# Fitting a nanobody to a DUF1934 protein

How does a binder cover an oily surface without stranding the charges beside it? That was the problem posed by our target, a DUF1934 domain-containing protein from Oscillospiraceae, where strands bearing aromatic and aliphatic side chains are bordered by loops rich in acids. Every structure and binding outcome here was computed by a prediction model, and none was measured.

Here is the target: MEKQVFINIEGSHSGPEDSYSSQTNTQGVLRLLENGYELSYEEPDDELKGCVTTLLIEDGGLVTMTRDGAYTTQMVMERGQRHVCHYATPFGDMLLGIFAKKVESSVTEDGGELLLHYTIDVNADLASSNELKITVSGQ

And here is the starting nanobody: EVQLVESGGGLVQAGGSLRLSCAASGSIKSYPLMGWYRQAPGKQRVVVASIFTSGNTDYSNSVKGRFTISRDNAKNTVYLQMNSLKPEDTAVYYCWLFTTRLIFYWGQGTQVTVSS

Predicted structure:
Amino acid sequence: MEKQVFINIEGSHSGPEDSYSSQTNTQGVLRLLENGYELSYEEPDDELKGCVTTLLIEDGGLVTMTRDGAYTTQMVMERGQRHVCHYATPFGDMLLGIFAKKVESSVTEDGGELLLHYTIDVNADLASSNELKITVSGQ
Amino acid sequence: EVQLVESGGGLVQAGGSLRLSCAASGSIKSYPLMGWYRQAPGKQRVVVASIFTSGNTDYSNSVKGRFTISRDNAKNTVYLQMNSLKPEDTAVYYCWLFTTRLIFYWGQGTQVTVSS
């Protein structure tokens, strides 16, 4: 089962010296899977033009954020765990450490909310601390 | 969203010195990692040096001991002090930075030419 949905993304991103907030409204596809949900959308941001982001939301509380395009990665978010991922960019590849403080979902086939709090490091140097609230609703 | 302006390039004799600077501006002001790469004619670009907000640095082997990267976090500016320059250092030098949104930005480049 697959349907078109509205997606609101509220983000807060902070680095060592400063912070940045965003809000994005876009459209995407919500798929019902055997053990969770898949949400996919084209990145609306000019810097990520042509990238597709996919969120695999598993019933057990694992969320995998995959981005495909000029910036390519698979970020695994599991509460209380640090996962390493490859991050491919137009200027080279790097290894990122992803540590999730909060992974909470109320997403069903009728929509809902995904809340992600996580940090990203590069060789143990903190690059960002992130809070995303992703709201999915029917069209 | 972020713009980078390099300066300080030019022509210099072998053994000489140059100091490059790169000022960042735009709506995003947190740059956990900044650096420089260079591209010589007909060659692939190579990363020269990088620096974290913490001050931690990394250098390519070809410039270690001769080049020093530094940054002024208040001015969002990264510098490359290039000493003991060699003709093989001749290239276009680009600054780059990495934002908290995990996006790389780069400048237009500044030419460095080292004559023998």

Numbering runs sequentially along each chain, without an antibody scheme. All mutations were in the binder, and each variant was built on the best design so far, the baseline.

## 1. S30F and L102F

What S30F and L102F produced was weaker predicted binding. S30, in CDR1, had touched target D18, while L102, in CDR3, lay against target Y87 and I120. With two phenylalanines the binder could not be placed reliably, so neither can be singled out.

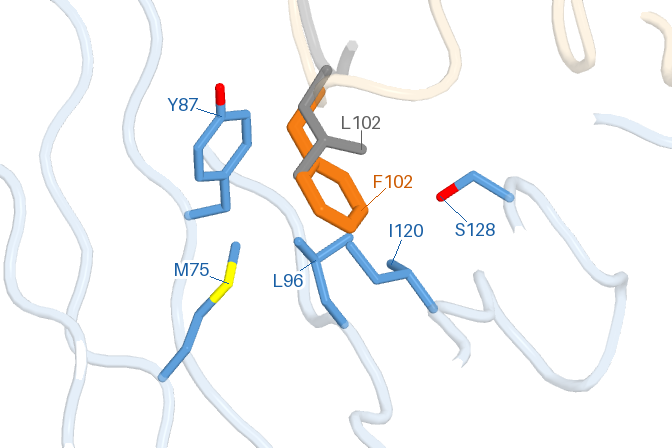
L102F overlaid on the earlier pose, with the old side chain gray, the new one orange, and target residues including Y87 and I120 blue. In every panel, a dashed line is a polar contact in that particular model; some don't hold up in repeat predictions, and the text doesn't count them.

## 2. P32L

Carrying P32L, the binder improved in predicted binding and became the baseline. This CDR1 position kept its contact with target A127, while binder L33 and V47 picked up target V122 and F91, respectively. Perhaps replacing the rigid proline let the loop settle differently.

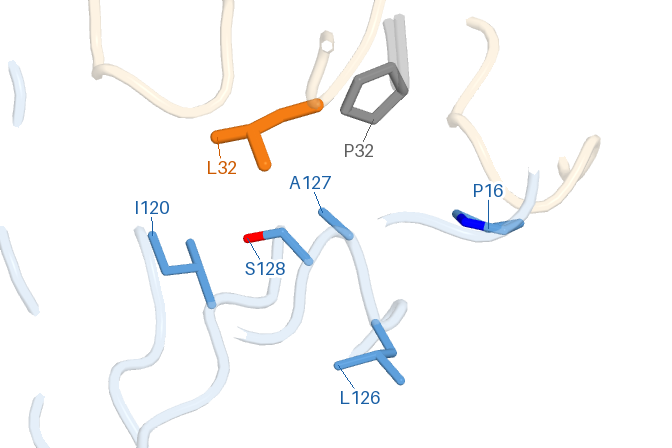
P32L beside target I120, L126 and A127.

## 3. Y105P

With Y105P, predicted affinity fell sharply. The CDR3 tyrosine had hydrogen-bonded to target E47, and the variant had no dependable binding geometry. Proline removes that hydroxyl and constrains the backbone, and either could have mattered.

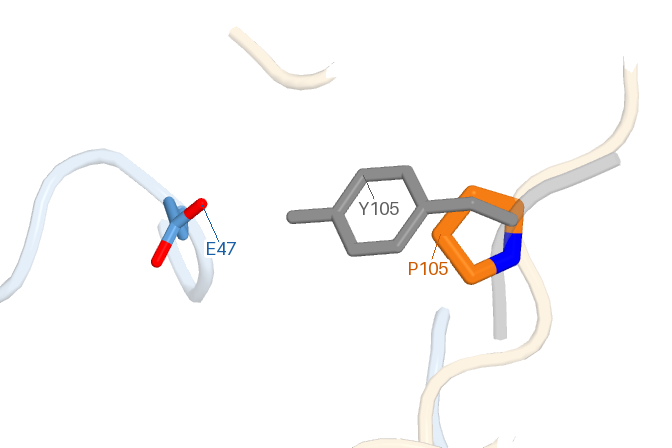
Y105P overlaid on the earlier pose, near target E47.

## 4. S30V and I103V

Owing to S30V and I103V, the modelled complex strengthened, and both were kept. Where S30 had touched target Y20, valine nestled among H13, S14, D18 and S19. Position 103 retained target E47, L48 and Y71, and binder K29 gained a salt bridge to target E47. The new contacts point toward CDR1, but the two mutations were not separated.

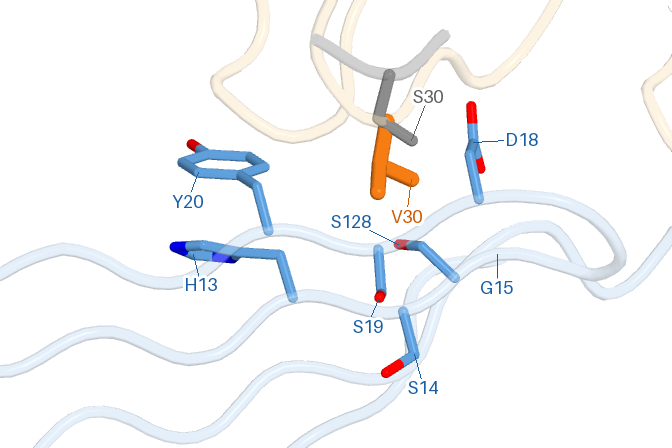
S30V among target H13, S14, D18, S19 and Y20.

## 5. L32D

Introducing L32D greatly decreased predicted affinity. Leucine had rested on target I120 and A127. With aspartate, the binder adopted a different pose, hydrogen-bonding to target H13 and touching N130. The original nonpolar patch was probably a poor home for a carboxylate.

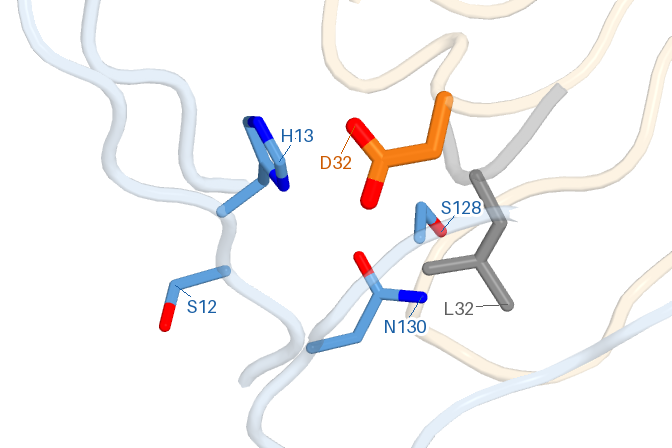
L32D near target H13 and N130, with the old binder overlaid on the new pose.

## 6. L102S

What L102S produced was far weaker computed binding. The backbone hydrogen bond to target Y87 survived, but the one to R67 disappeared, along with the packing against T73, Y87 and L96. This suggests that the position needed a hydrophobic side chain to cover the target's strands.

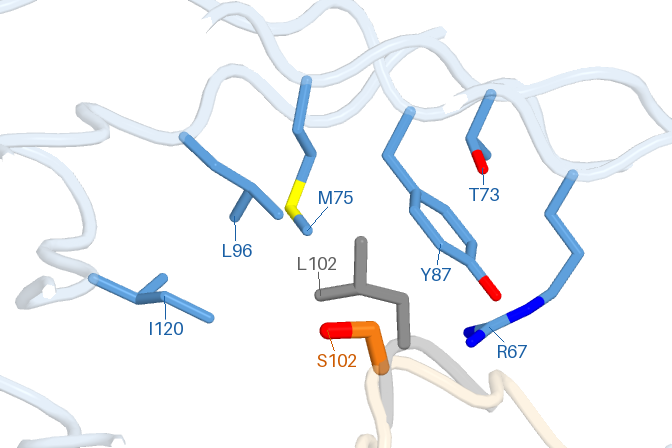
L102S facing target R67, T73, Y87 and L96.

## 7. V30D

Carrying V30D, the binder was impaired in predicted binding. Aspartate gave up valine's place among target H13, S14, D18 and S19 and only grazed Y20. Binder K29 also lost its salt bridges to target D45 and E47. Repulsion from target D18 may have displaced the loop.

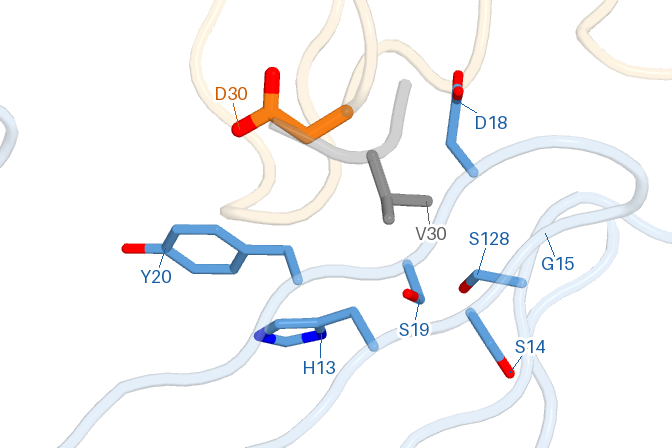
V30D near target H13, S14, D18 and Y20.

## 8. V30S and R101N

The binder was next modified through V30S and R101N, and its predicted affinity fell. Serine returned to target Y20. In CDR3, asparagine kept the backbone bond to target R67, but traded arginine's salt bridges with target D45 and E47 for a hydrogen bond to E47 and contact with L48. Lost packing, lost charge or both could explain it.

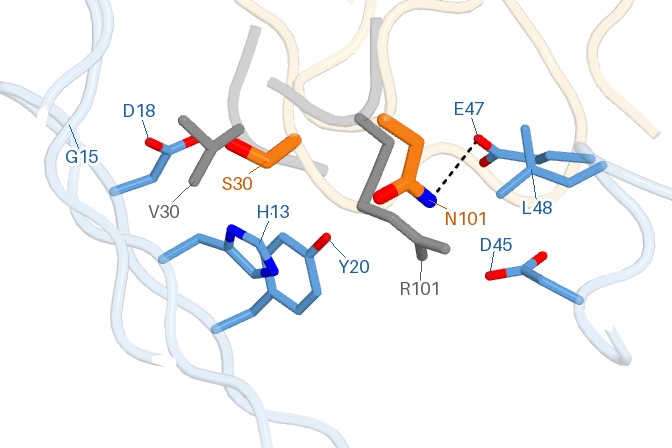
R101N and V30S with target H13, Y20, D45 and E47.

## 9. N56G and V103I

Owing to N56G and V103I, the modelled complex weakened. Glycine removed a CDR2 hydrogen bond to target D125, while the restored isoleucine touched target L48 and Y71 but no longer E47. We cannot divide the cost between them.

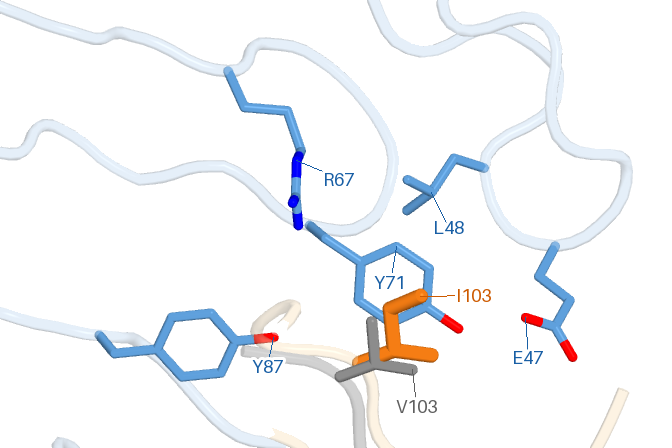
V103I beside target E47, L48 and Y71.

## 10. S54A

Introducing S54A decreased predicted affinity. This CDR2 serine had also hydrogen-bonded to target D125, whereas alanine merely brushed P16. Binder F52 lost its contact with target D125 too. Since only a hydroxyl was removed, a polar contact here seems to have been useful.

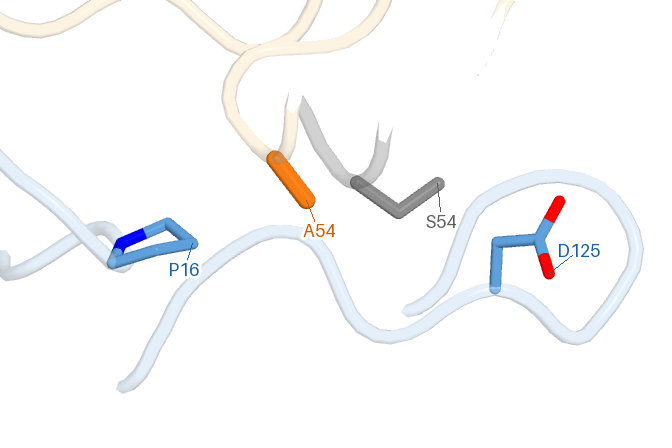
S54A with target P16 and D125.

## 11. L32Q and L102R

What L32Q and L102R produced was much weaker predicted binding. L32 had covered target I120 and A127, and L102 target T73, Y87 and L96. No trustworthy pose emerged for the variant. Polar groups probably suited these patches poorly, as the earlier single mutations at both positions suggested.

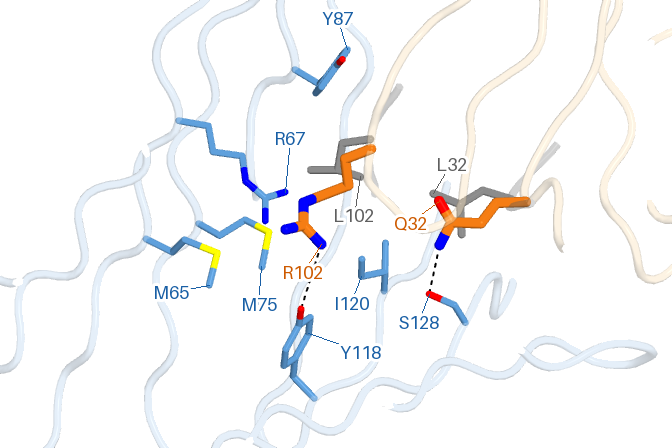
L102R and L32Q with target R67, M75, Y87 and I120.

## 12. L32M and S54R

Carrying L32M and S54R, the binder improved in predicted binding, and both entered the baseline. Methionine preserved contact with target I120 and A127 and added S128. Arginine formed a salt bridge with target D125, lay along P16 and L126, and hydrogen-bonded to the L126 backbone. Each plausibly extended the chemistry its position already used, though either might account for the gain.

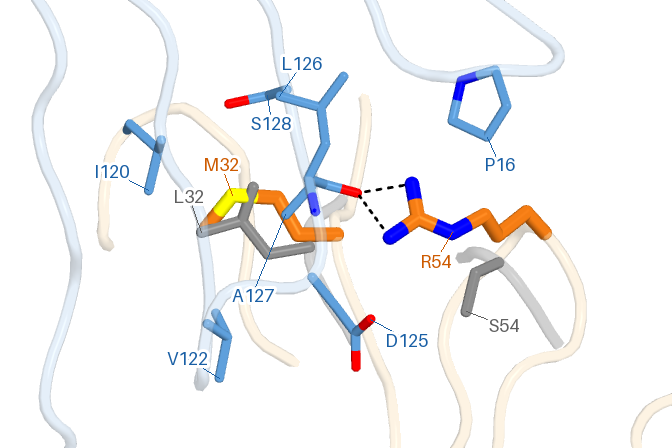
L32M and S54R among target P16, I120, D125, L126 and A127.

## 13. F98P

With F98P, computed affinity dropped steeply. The CDR3 ring had sat against target Y87, M94 and L96, and without it the binder's placement became uncertain. Proline may have both uncovered that hydrophobic cluster and distorted the loop.

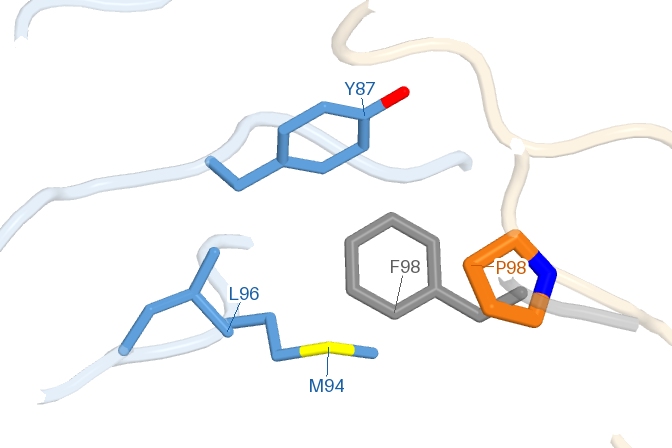
F98P overlaid on the earlier pose, with target Y87, M94 and L96.

## 14. T53N

Owing to T53N, the modelled complex strengthened, and the mutation was carried forward. Asparagine kept this CDR2 position against target P16 and added a hydrogen bond to the backbone of target A127, presumably through its longer reach. Binder K29 also regained its salt bridge to target E47.

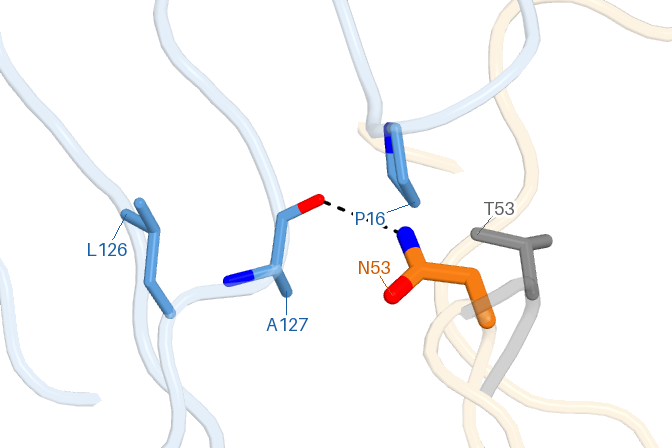
T53N beside target P16, L126 and A127.

## 15. K29Q

Introducing K29Q greatly decreased predicted affinity. Glutamine still touched target Y20, but the CDR1 lysine's salt bridges to target D45 and E47 were gone. Positive charge facing that acidic loop was probably what the variant lacked.

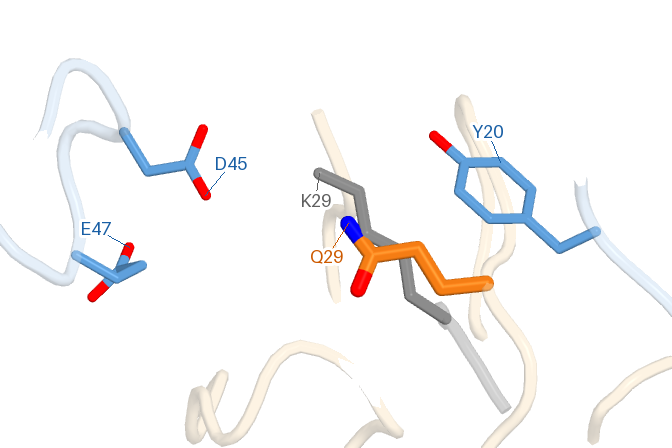
K29Q with target Y20, D45 and E47.

## 16. F104L

What F104L produced was roughly unaltered predicted binding, so the baseline kept phenylalanine. Leucine held on to target T89 and F91 while giving up Y71 and P90. Apparently a smaller hydrophobic group could serve at this CDR3 position.

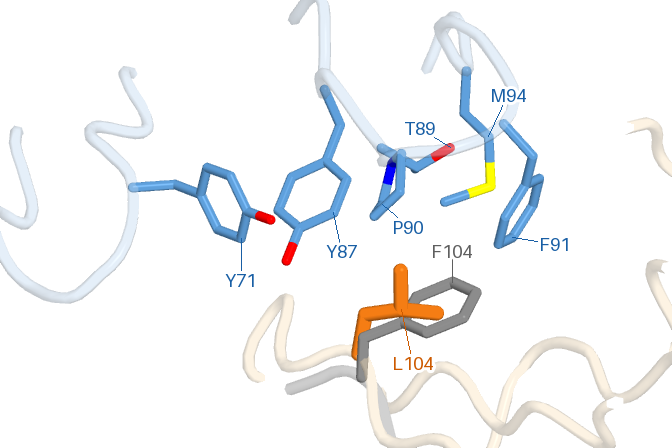
F104L among target Y71, T89, P90 and F91.

## What this target wants from a binder

The best design was variant 14, predicted to bind far better than the start. Relative to that start, it carried S30V, P32M, T53N, S54R and I103V.

Here is its sequence: EVQLVESGGGLVQAGGSLRLSCAASGSIKVYMLMGWYRQAPGKQRVVVASIFNRGNTDYSNSVKGRFTISRDNAKNTVYLQMNSLKPEDTAVYYCWLFTTRLVFYWGQGTQVTVSS

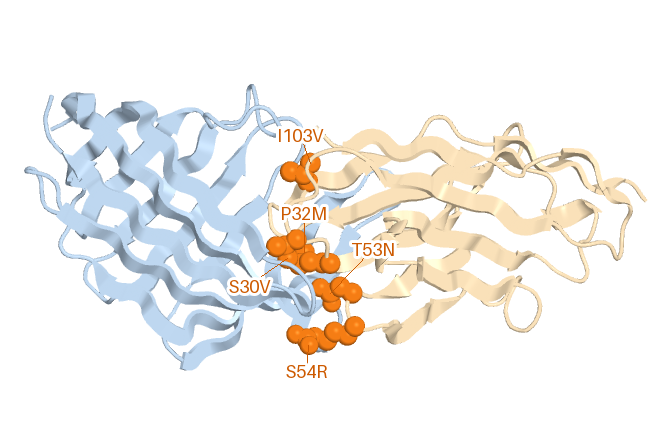
The final complex, with the target pale blue, the binder pale orange, and side chains that differ from the start as orange spheres.

The predictions favored hydrophobic side chains over the target's strands: binder F98 and L102 against target Y87 and L96, and leucine or methionine at binder position 32 against target I120 and A127. Binder position 104 accepted phenylalanine or leucine beside target F91, and valine outperformed aspartate at binder position 30.

Around that core, they favored complementary polar groups. Binder K29 and R101 offered positive charge to the loop bearing target D45 and E47, with the clearer evidence for K29. In CDR2, N53 and R54 hydrogen-bonded to the target backbone at A127 and L126, and N56 to target D125.

They argued against proline at binder positions 98 and 105, aspartate at 30 or 32, a small polar residue at 102, and removing either the charge at 29 or the hydrogen-bonding group at 54.